# Nanobody variants against excinuclease ABC subunit C

The target is bacterial excinuclease ABC subunit C: MERNPIVYILASAKHGTLYIGVTSNLAKRLHEHREGLIKGFTSRYGLTRLVHFESFEDMTSAILREKQLKKWRRDWKLNLIEATNPSWIDLAEGLGLGTAIPQR

The starting nanobody, numbered sequentially along its chain: QVQLQESGGGLVQPGGSLRLSCAASGFTFSSSQMSWVRQAPGKGLEVVSDINPKGGFTYYADSVRGRFTISRDNAKNTLYLQMNSLKPEDTAVYYCAKFAPTPSGITPLYRGPGTQVTVSS

Predicted starting complex, target first:
Amino acid sequence: MERNPIVYILASAKHGTLYIGVTSNLAKRLHEHREGLIKGFTSRYGLTRLVHFESFEDMTSAILREKQLKKWRRDWKLNLIEATNPSWIDLAEGLGLGTAIPQR
Amino acid sequence: QVQLQESGGGLVQPGGSLRLSCAASGFTFSSSQMSWVRQAPGKGLEVVSDINPKGGFTYYADSVRGRFTISRDNAKNTLYLQMNSLKPEDTAVYYCAKFAPTPSGITPLYRGPGTQVTVSS
Repeated sequence: MERNPIVYILASAKHGTLYIGVTSNLAKRLHEHREGLIKGFTSRYGLTRLVHFESFEDMTSAILREKQLKKWRRDWKLNLIEATNPSWIDLAEGLGLGTAIPQR
Repeated sequence: QVQLQESGGGLVQPGGSLRLSCAASGFTFSSSQMSWVRQAPGKGLEVVSDINPKGGFTYYADSVRGRFTISRDNAKNTLYLQMNSLKPEDTAVYYCAKFAPTPSGITPLYRGPGTQVTVSS
């Protein structure tokens, strides 16, 4: 069974540092972020809280969206997150994926 | 059902202007972020401009900033793109587009059939 591609946003905390990624397997990718298996920016800043995600039918659409969001100003990204997640809760629990450790 | 219909394309000389329109129906237009995307011959899709539901915030690709203006009329369910100082590299099919979640959690990219803009002497 094919998994739908997902564009996701991680945050270090409410109104914290943001990271935007795209993946065909959100569960695996969140695990990798939480375990520090992806070296660099996200591991350095503890970016593990899933604050926004969007599923897509194909990777072409997901990549277009990811590129769009990456170019947006920070205030546009905050508005996007807060439209559906004003409290910036970790959405991973609602997906049955648990919550990250560490979490801010 | 989401329907988007673009119009206003055509052949224009460099330095010319065109105004694209997009008629929208089948969804709550005034609550939707809208985009113009384009596809030049042999190339992939590029987001040209974005506008928030109320129209107070806009974004433009660097290649069109200062020349193109996105706007919307929520009372008429219509999205616009004013294109000034057109260049041959602006030649593309232009699509009115929206990303939207569905009840199944999938976020489709809705777009119309597009309108051809050709900038040539």

Every structure and binding outcome here comes from computational prediction, and none has been measured.

## 1. I106->T

The binder's I106, in CDR3, rests against target residues N4, S55, F56 and E57. The takeaway for I106->T is that predicted binding deteriorates, so the starting design remains the parent sequence.

The variant cannot be placed reliably on the target. Threonine keeps isoleucine's branched shape but is smaller and more polar, which suggests that this patch prefers a larger nonpolar surface.

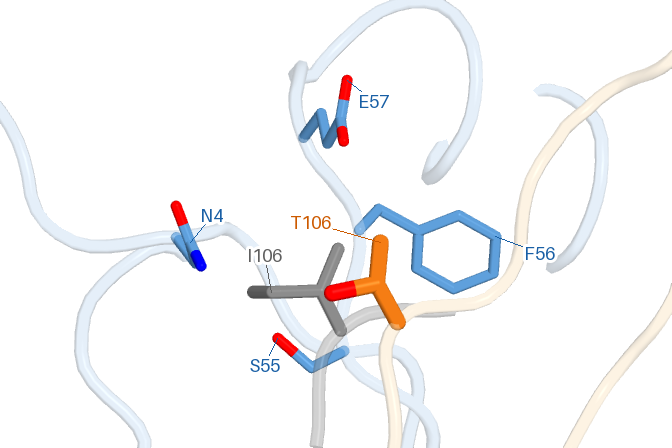
I106->T beside target N4, S55, F56 and E57, with the old side chain in gray, the new one in orange and target residues in blue. In every panel, a dashed line is a polar contact in that particular model; the text goes by what most predictions agree on, which may be fewer bonds.

## 2. F99->W

Also in CDR3, F99 lies against the target's loop residue F56 and helical residues L64 and R65. According to the prediction, F99->W makes the binder worse at holding the target.

No dependable binding geometry emerges. Tryptophan is still aromatic, but its double ring may be too large for the space between loop and helix.

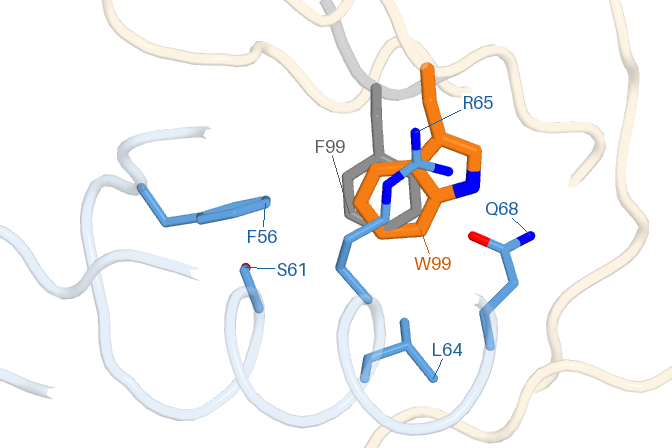
F99->W among target F56, S61, L64, R65 and Q68.

## 3. F57->P

In CDR2, F57 leans on W76, a helical residue of the target. With proline in its place, modelled binding drops.

The model leaves this complex unresolved. Proline removes the aromatic ring and restricts the backbone, so it may bend CDR2 out of a shape that suits W76.

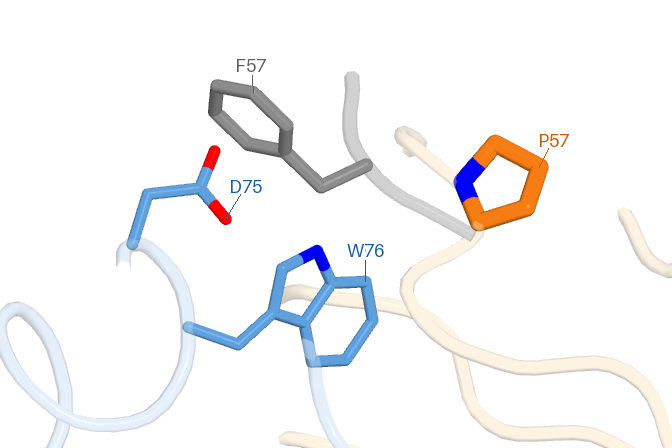
F57->P superimposed on the parent's pose, near target D75 and W76.

## 4. T107->S

T107 in CDR3 hydrogen-bonds to the backbone of the target's strand residue S55 through both its own backbone and its hydroxyl, and it touches target F56. The verdict on T107->S is weaker predicted binding.

Serine keeps the hydroxyl, yet the variant's placement is uncertain. Threonine's methyl group probably helps by meeting F56 or by orienting the hydroxyl toward the strand.

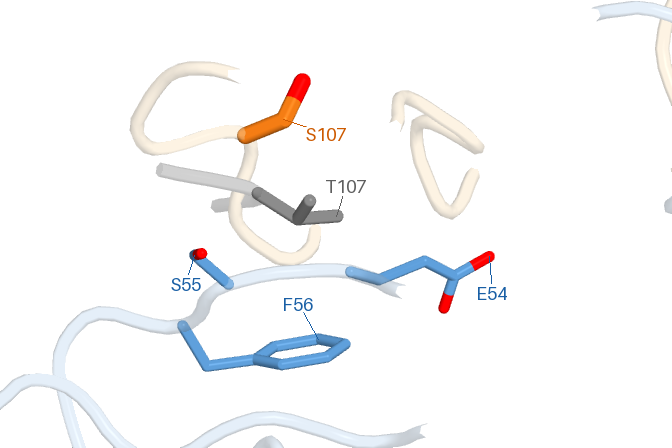
T107->S alongside target E54, S55 and F56.

## 5. F99->P

This mutation puts proline where the binder's phenyl ring meets target F56, L64 and R65. The prediction makes this variant worse at holding the target.

There is no trustworthy arrangement to inspect. Proline presumably cannot reach as far as the phenyl ring, and it may also distort the base of CDR3.

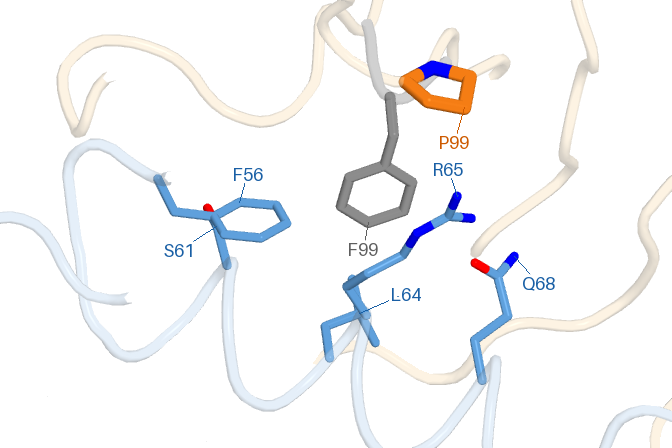
F99->P overlaid on the parent's pose, with target F56, S61, L64, R65 and Q68.

## 6. T58->A

T58 in CDR2 only grazes target W76. With alanine here, binding rises in the model, and T58->A joins the parent sequence.

A58 makes no consistent contact with the target, so its contacts do not explain the gain. A smaller side chain might let CDR2 settle differently.

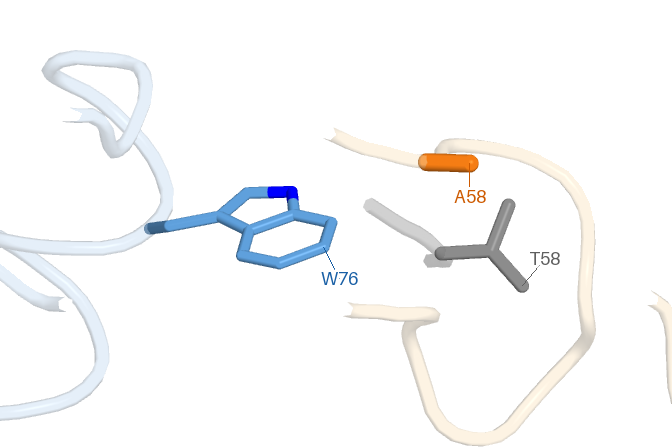
T58->A near target W76.

## 7. F99->Q

In the new parent sequence, the binder's F99 touches target Q68 as well as F56, L64 and R65. The takeaway for F99->Q is that predicted binding deteriorates sharply.

The model finds no convincing way to dock this variant. A flexible, polar amide is probably a poor substitute for a flat hydrophobic ring beside F56 and L64.

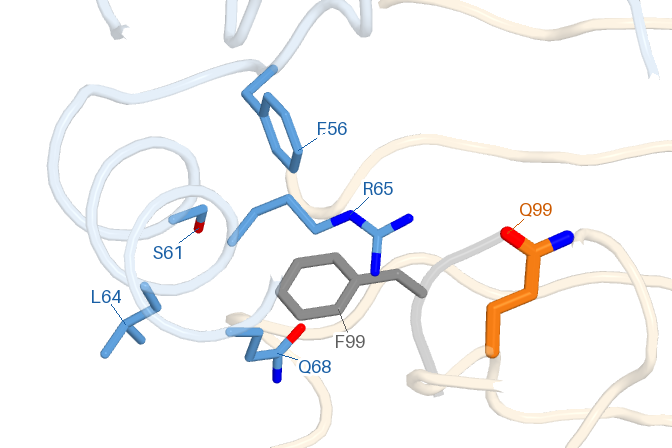
F99->Q with target F56, S61, L64, R65 and Q68.

## 8. F99->Y

Tyrosine adds a hydroxyl to the binder ring that sits among target F56, L64, R65 and Q68. According to the prediction, F99->Y leaves the binder far worse at holding the target.

The bound geometry is again uncertain. The ring's tip may have no room for an extra atom, or the hydroxyl may be buried without a hydrogen-bond partner.

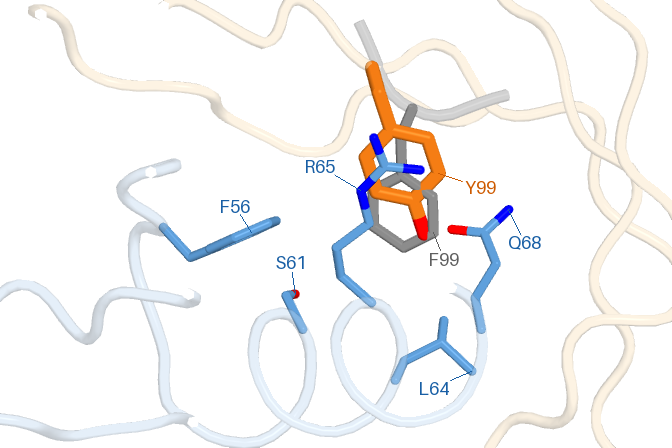
F99->Y beside target F56, S61, L64, R65 and Q68.

## 9. F57->D

The binder's F57 now lies against target R73 as well as W76. With aspartate in its place, modelled binding rises, and F57->D is carried forward alongside T58->A.

D57 forms a salt bridge with R73 and a hydrogen bond to W76, while still resting against that tryptophan. The gain likely comes from giving these target residues polar partners that a phenyl ring cannot supply. Evidently the ring is dispensable, so proline's earlier loss may reflect its rigid backbone or its lack of compensating bonds.

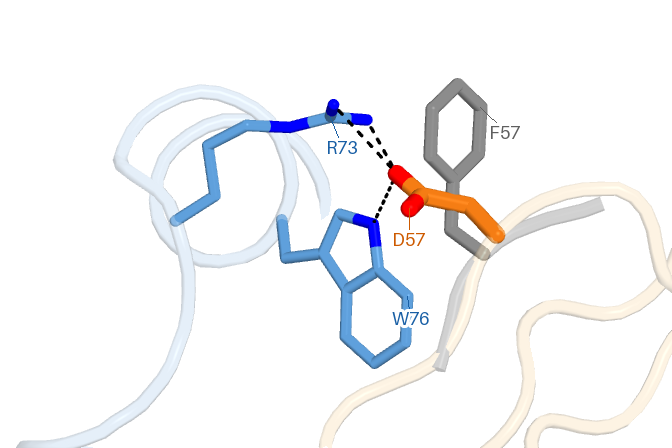
F57->D next to target R73 and W76.

## 10. T107->Y

Tyrosine replaces the CDR3 threonine that bonds to the backbone of target S55 and touches F56. The result for T107->Y is poorer predicted binding.

Y107 keeps the backbone pairing with S55 and contacts target E54 and F56, but the side-chain hydrogen bond is gone. Binder P101 also loses target E54, and binder I106 loses target N4. The bulky ring seems to unsettle its neighbours without replacing what threonine's hydroxyl does.

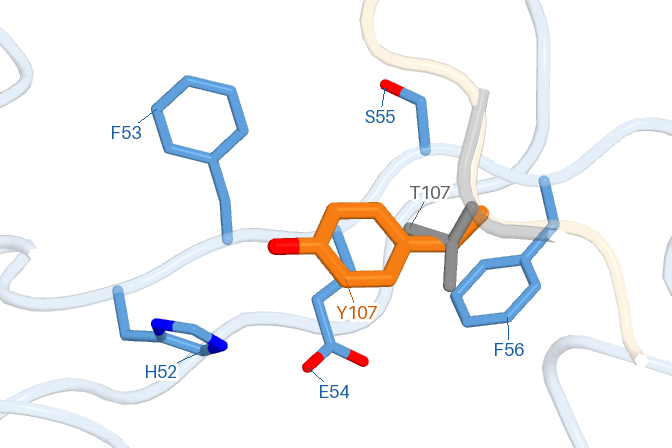
T107->Y along target H52, F53, E54, S55 and F56.

## 11. D50->R

D50 in CDR2 hydrogen-bonds to target Q68 and W72 and sits against Q68 and W76. In the prediction, D50->R makes the binder much worse at holding the target.

No reliable complex is obtained. Aspartate is a compact hydrogen-bond acceptor, whereas arginine is a long, positive donor, so the mutation probably breaks these bonds and crowds the site.

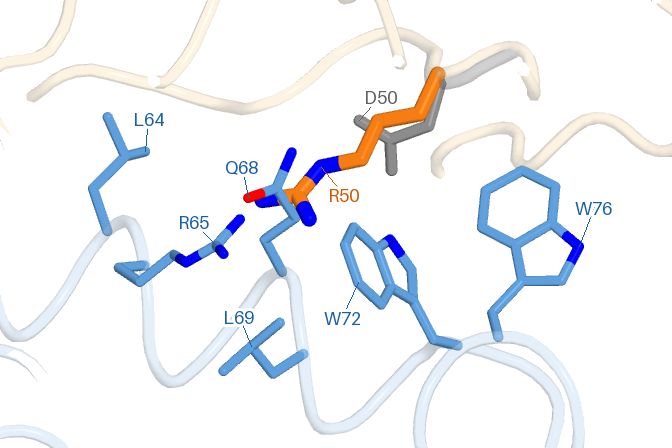
D50->R superimposed on the parent's pose, among target L64, R65, Q68, L69, W72 and W76.

## 12. T107->M

Here methionine takes over from binder T107, with its hydrogen bonds to target S55 and its contact with F56. Modelled binding drops steeply.

M107 reaches target E54, F56 and R65 and keeps the backbone pairing, but the side-chain bond to S55 disappears, as does binder P101's contact with E54. Broader packing apparently cannot replace a well-placed hydroxyl, though the contacts do not explain why methionine fares worse than tyrosine.

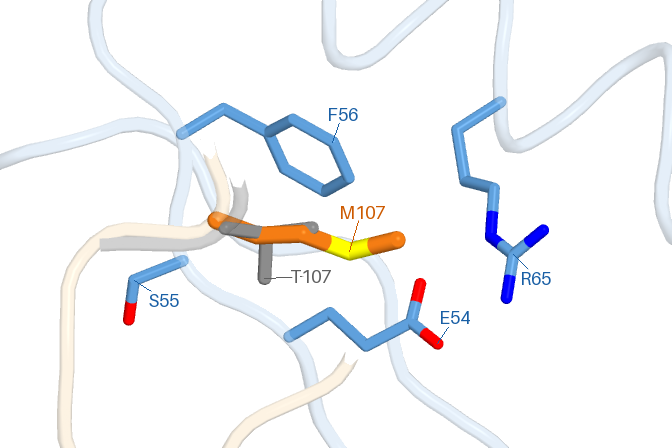
T107->M with target E54, S55, F56 and R65.

## 13. F99->L

Leucine offers an aliphatic side chain where the binder's F99 meets target F56, L64, R65 and Q68. The takeaway for F99->L is a large loss of predicted binding.

The model cannot settle on a position for this variant. Hydrophobicity alone appears insufficient: taken together, the substitutions here suggest a site fitted to the size and flatness of an unmodified phenyl ring.

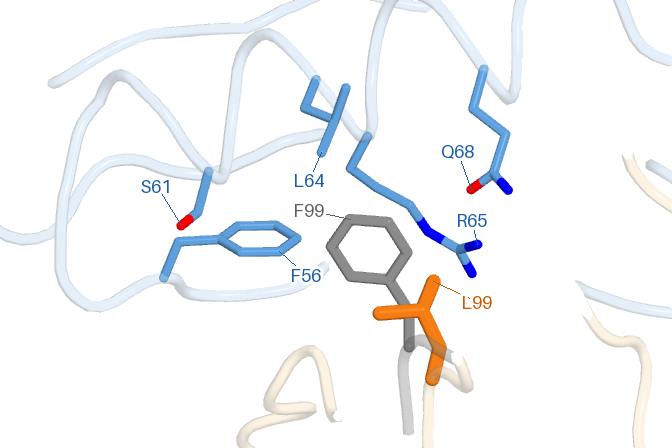
F99->L overlaid on the parent's pose, beside target F56, S61, L64, R65 and Q68.

## 14. N52->M

N52 in CDR2 touches target W76. According to the prediction, N52->M makes the binder better at holding the target, and the parent sequence becomes T58->A + F57->D + N52->M.

M52 lies against both W72 and W76 of the target. Some contacts are given up: binder Q33 leaves W76, and binder Y59 loses its contact with W72 and its hydrogen bond to the backbone of target R73. Methionine's flexible, polarizable side chain suits aromatic rings, which plausibly outweighs those losses.

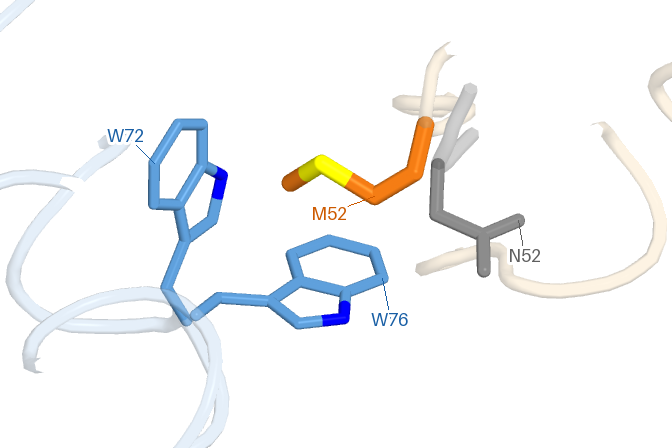
N52->M beside target W72 and W76.

## 15. P108->K

P108 in CDR3 has no persistent contact with the target. With lysine here, modelled binding holds about steady, and the parent sequence keeps its proline.

K108 does not engage the target either. Binder D50, P101 and I106 lose their contacts with target W76, E54 and N4, respectively, which suggests that these particular contacts contribute little.

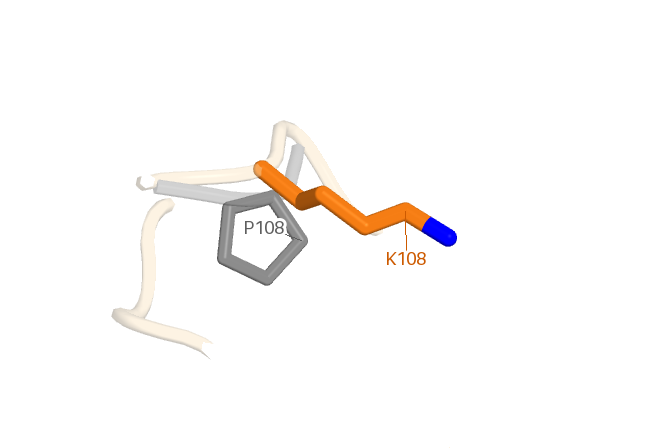
P108->K, with no target residue near enough to be drawn.

## 16. T107->K

This mutation places a positive charge where binder T107 bonds to target S55 and touches F56. The verdict on T107->K is that predicted binding deteriorates.

K107 keeps the backbone pairing, lies along target E54 and F56, and forms a salt bridge with E54. However, it lacks the side-chain bond to S55 and comes close to the positive target R65. Those costs probably exceed the salt bridge's benefit.

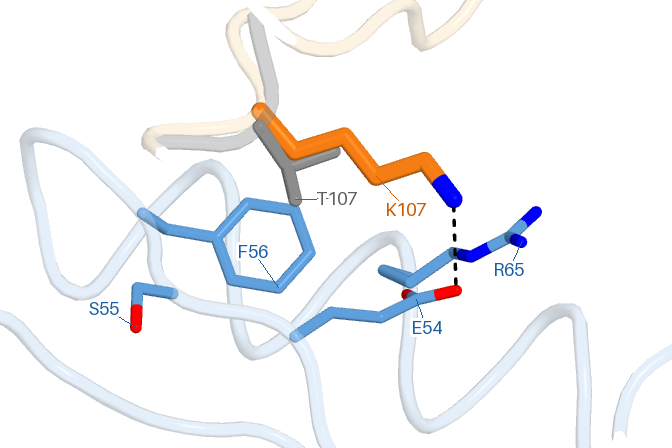
T107->K near target E54, S55, F56 and R65.

## 17. S35->E

S35 in CDR1 hydrogen-bonds to Q68 on the target helix. The prediction has S35->E making the binder far worse at holding the target.

E35 still bonds to Q68 and also presses against it, so the contacts do not account for the loss. One possibility is the cost of burying a larger, charged group near the binder's own D50.

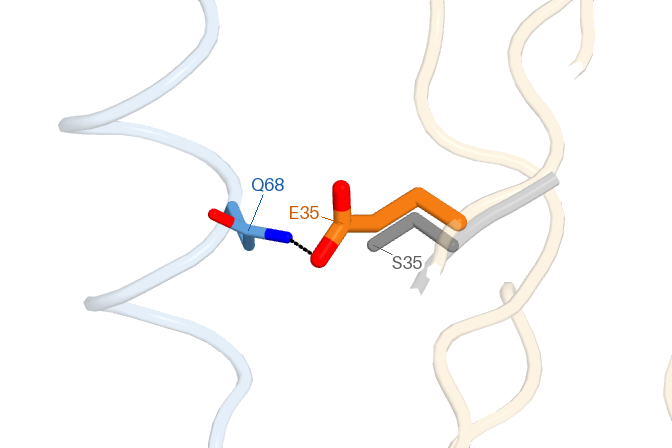
S35->E next to target Q68.

## The final design and what the target wants

The best variant is T58->A + F57->D + N52->M, with all its mutations in CDR2, and it is predicted to bind far better than the start.

Its sequence is: QVQLQESGGGLVQPGGSLRLSCAASGFTFSSSQMSWVRQAPGKGLEVVSDIMPKGGDAYYADSVRGRFTISRDNAKNTLYLQMNSLKPEDTAVYYCAKFAPTPSGITPLYRGPGTQVTVSS

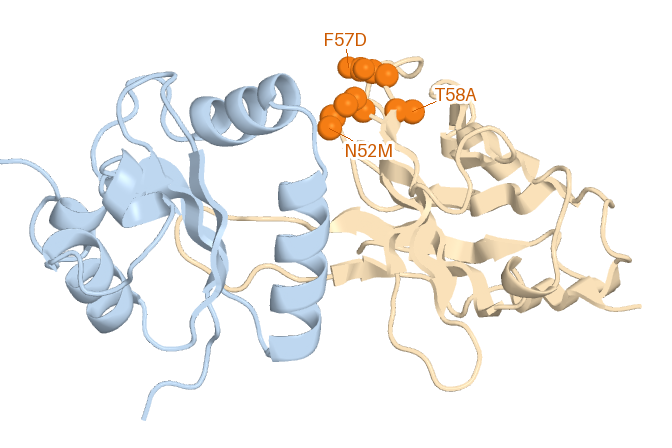
The whole final complex, with the target in pale blue, the binder in pale orange and the side chains of T58->A + F57->D + N52->M as orange spheres.

In this confidently modelled complex, CDR3 holds the target's strand and loop around S55 and F56. Here the predictions favor phenylalanine at binder position 99 over every alternative tried, even tyrosine and leucine. They favor threonine at 107, apparently for both its hydroxyl and its methyl group, and nonpolar isoleucine over threonine at 106.

Around target Q68, they favor the binder's short hydrogen-bonding residues S35 and D50. Framework residues L45 and V47 cover target L64, while binder Q33 meets target W72 and binder Y59 meets target K71 and W76, although no variant tests these positions.

Near target W72, R73 and W76, the predictions favor methionine at binder position 52 to span the tryptophans and aspartate at 57 to pair with the arginine, despite the like charge of target D75 nearby. Alanine is preferred to threonine at 58, for reasons that remain unclear.

The predictions argue against proline at binder positions 57 and 99, long charged side chains at 35 and 50, and larger residues at 107, even when these add contacts.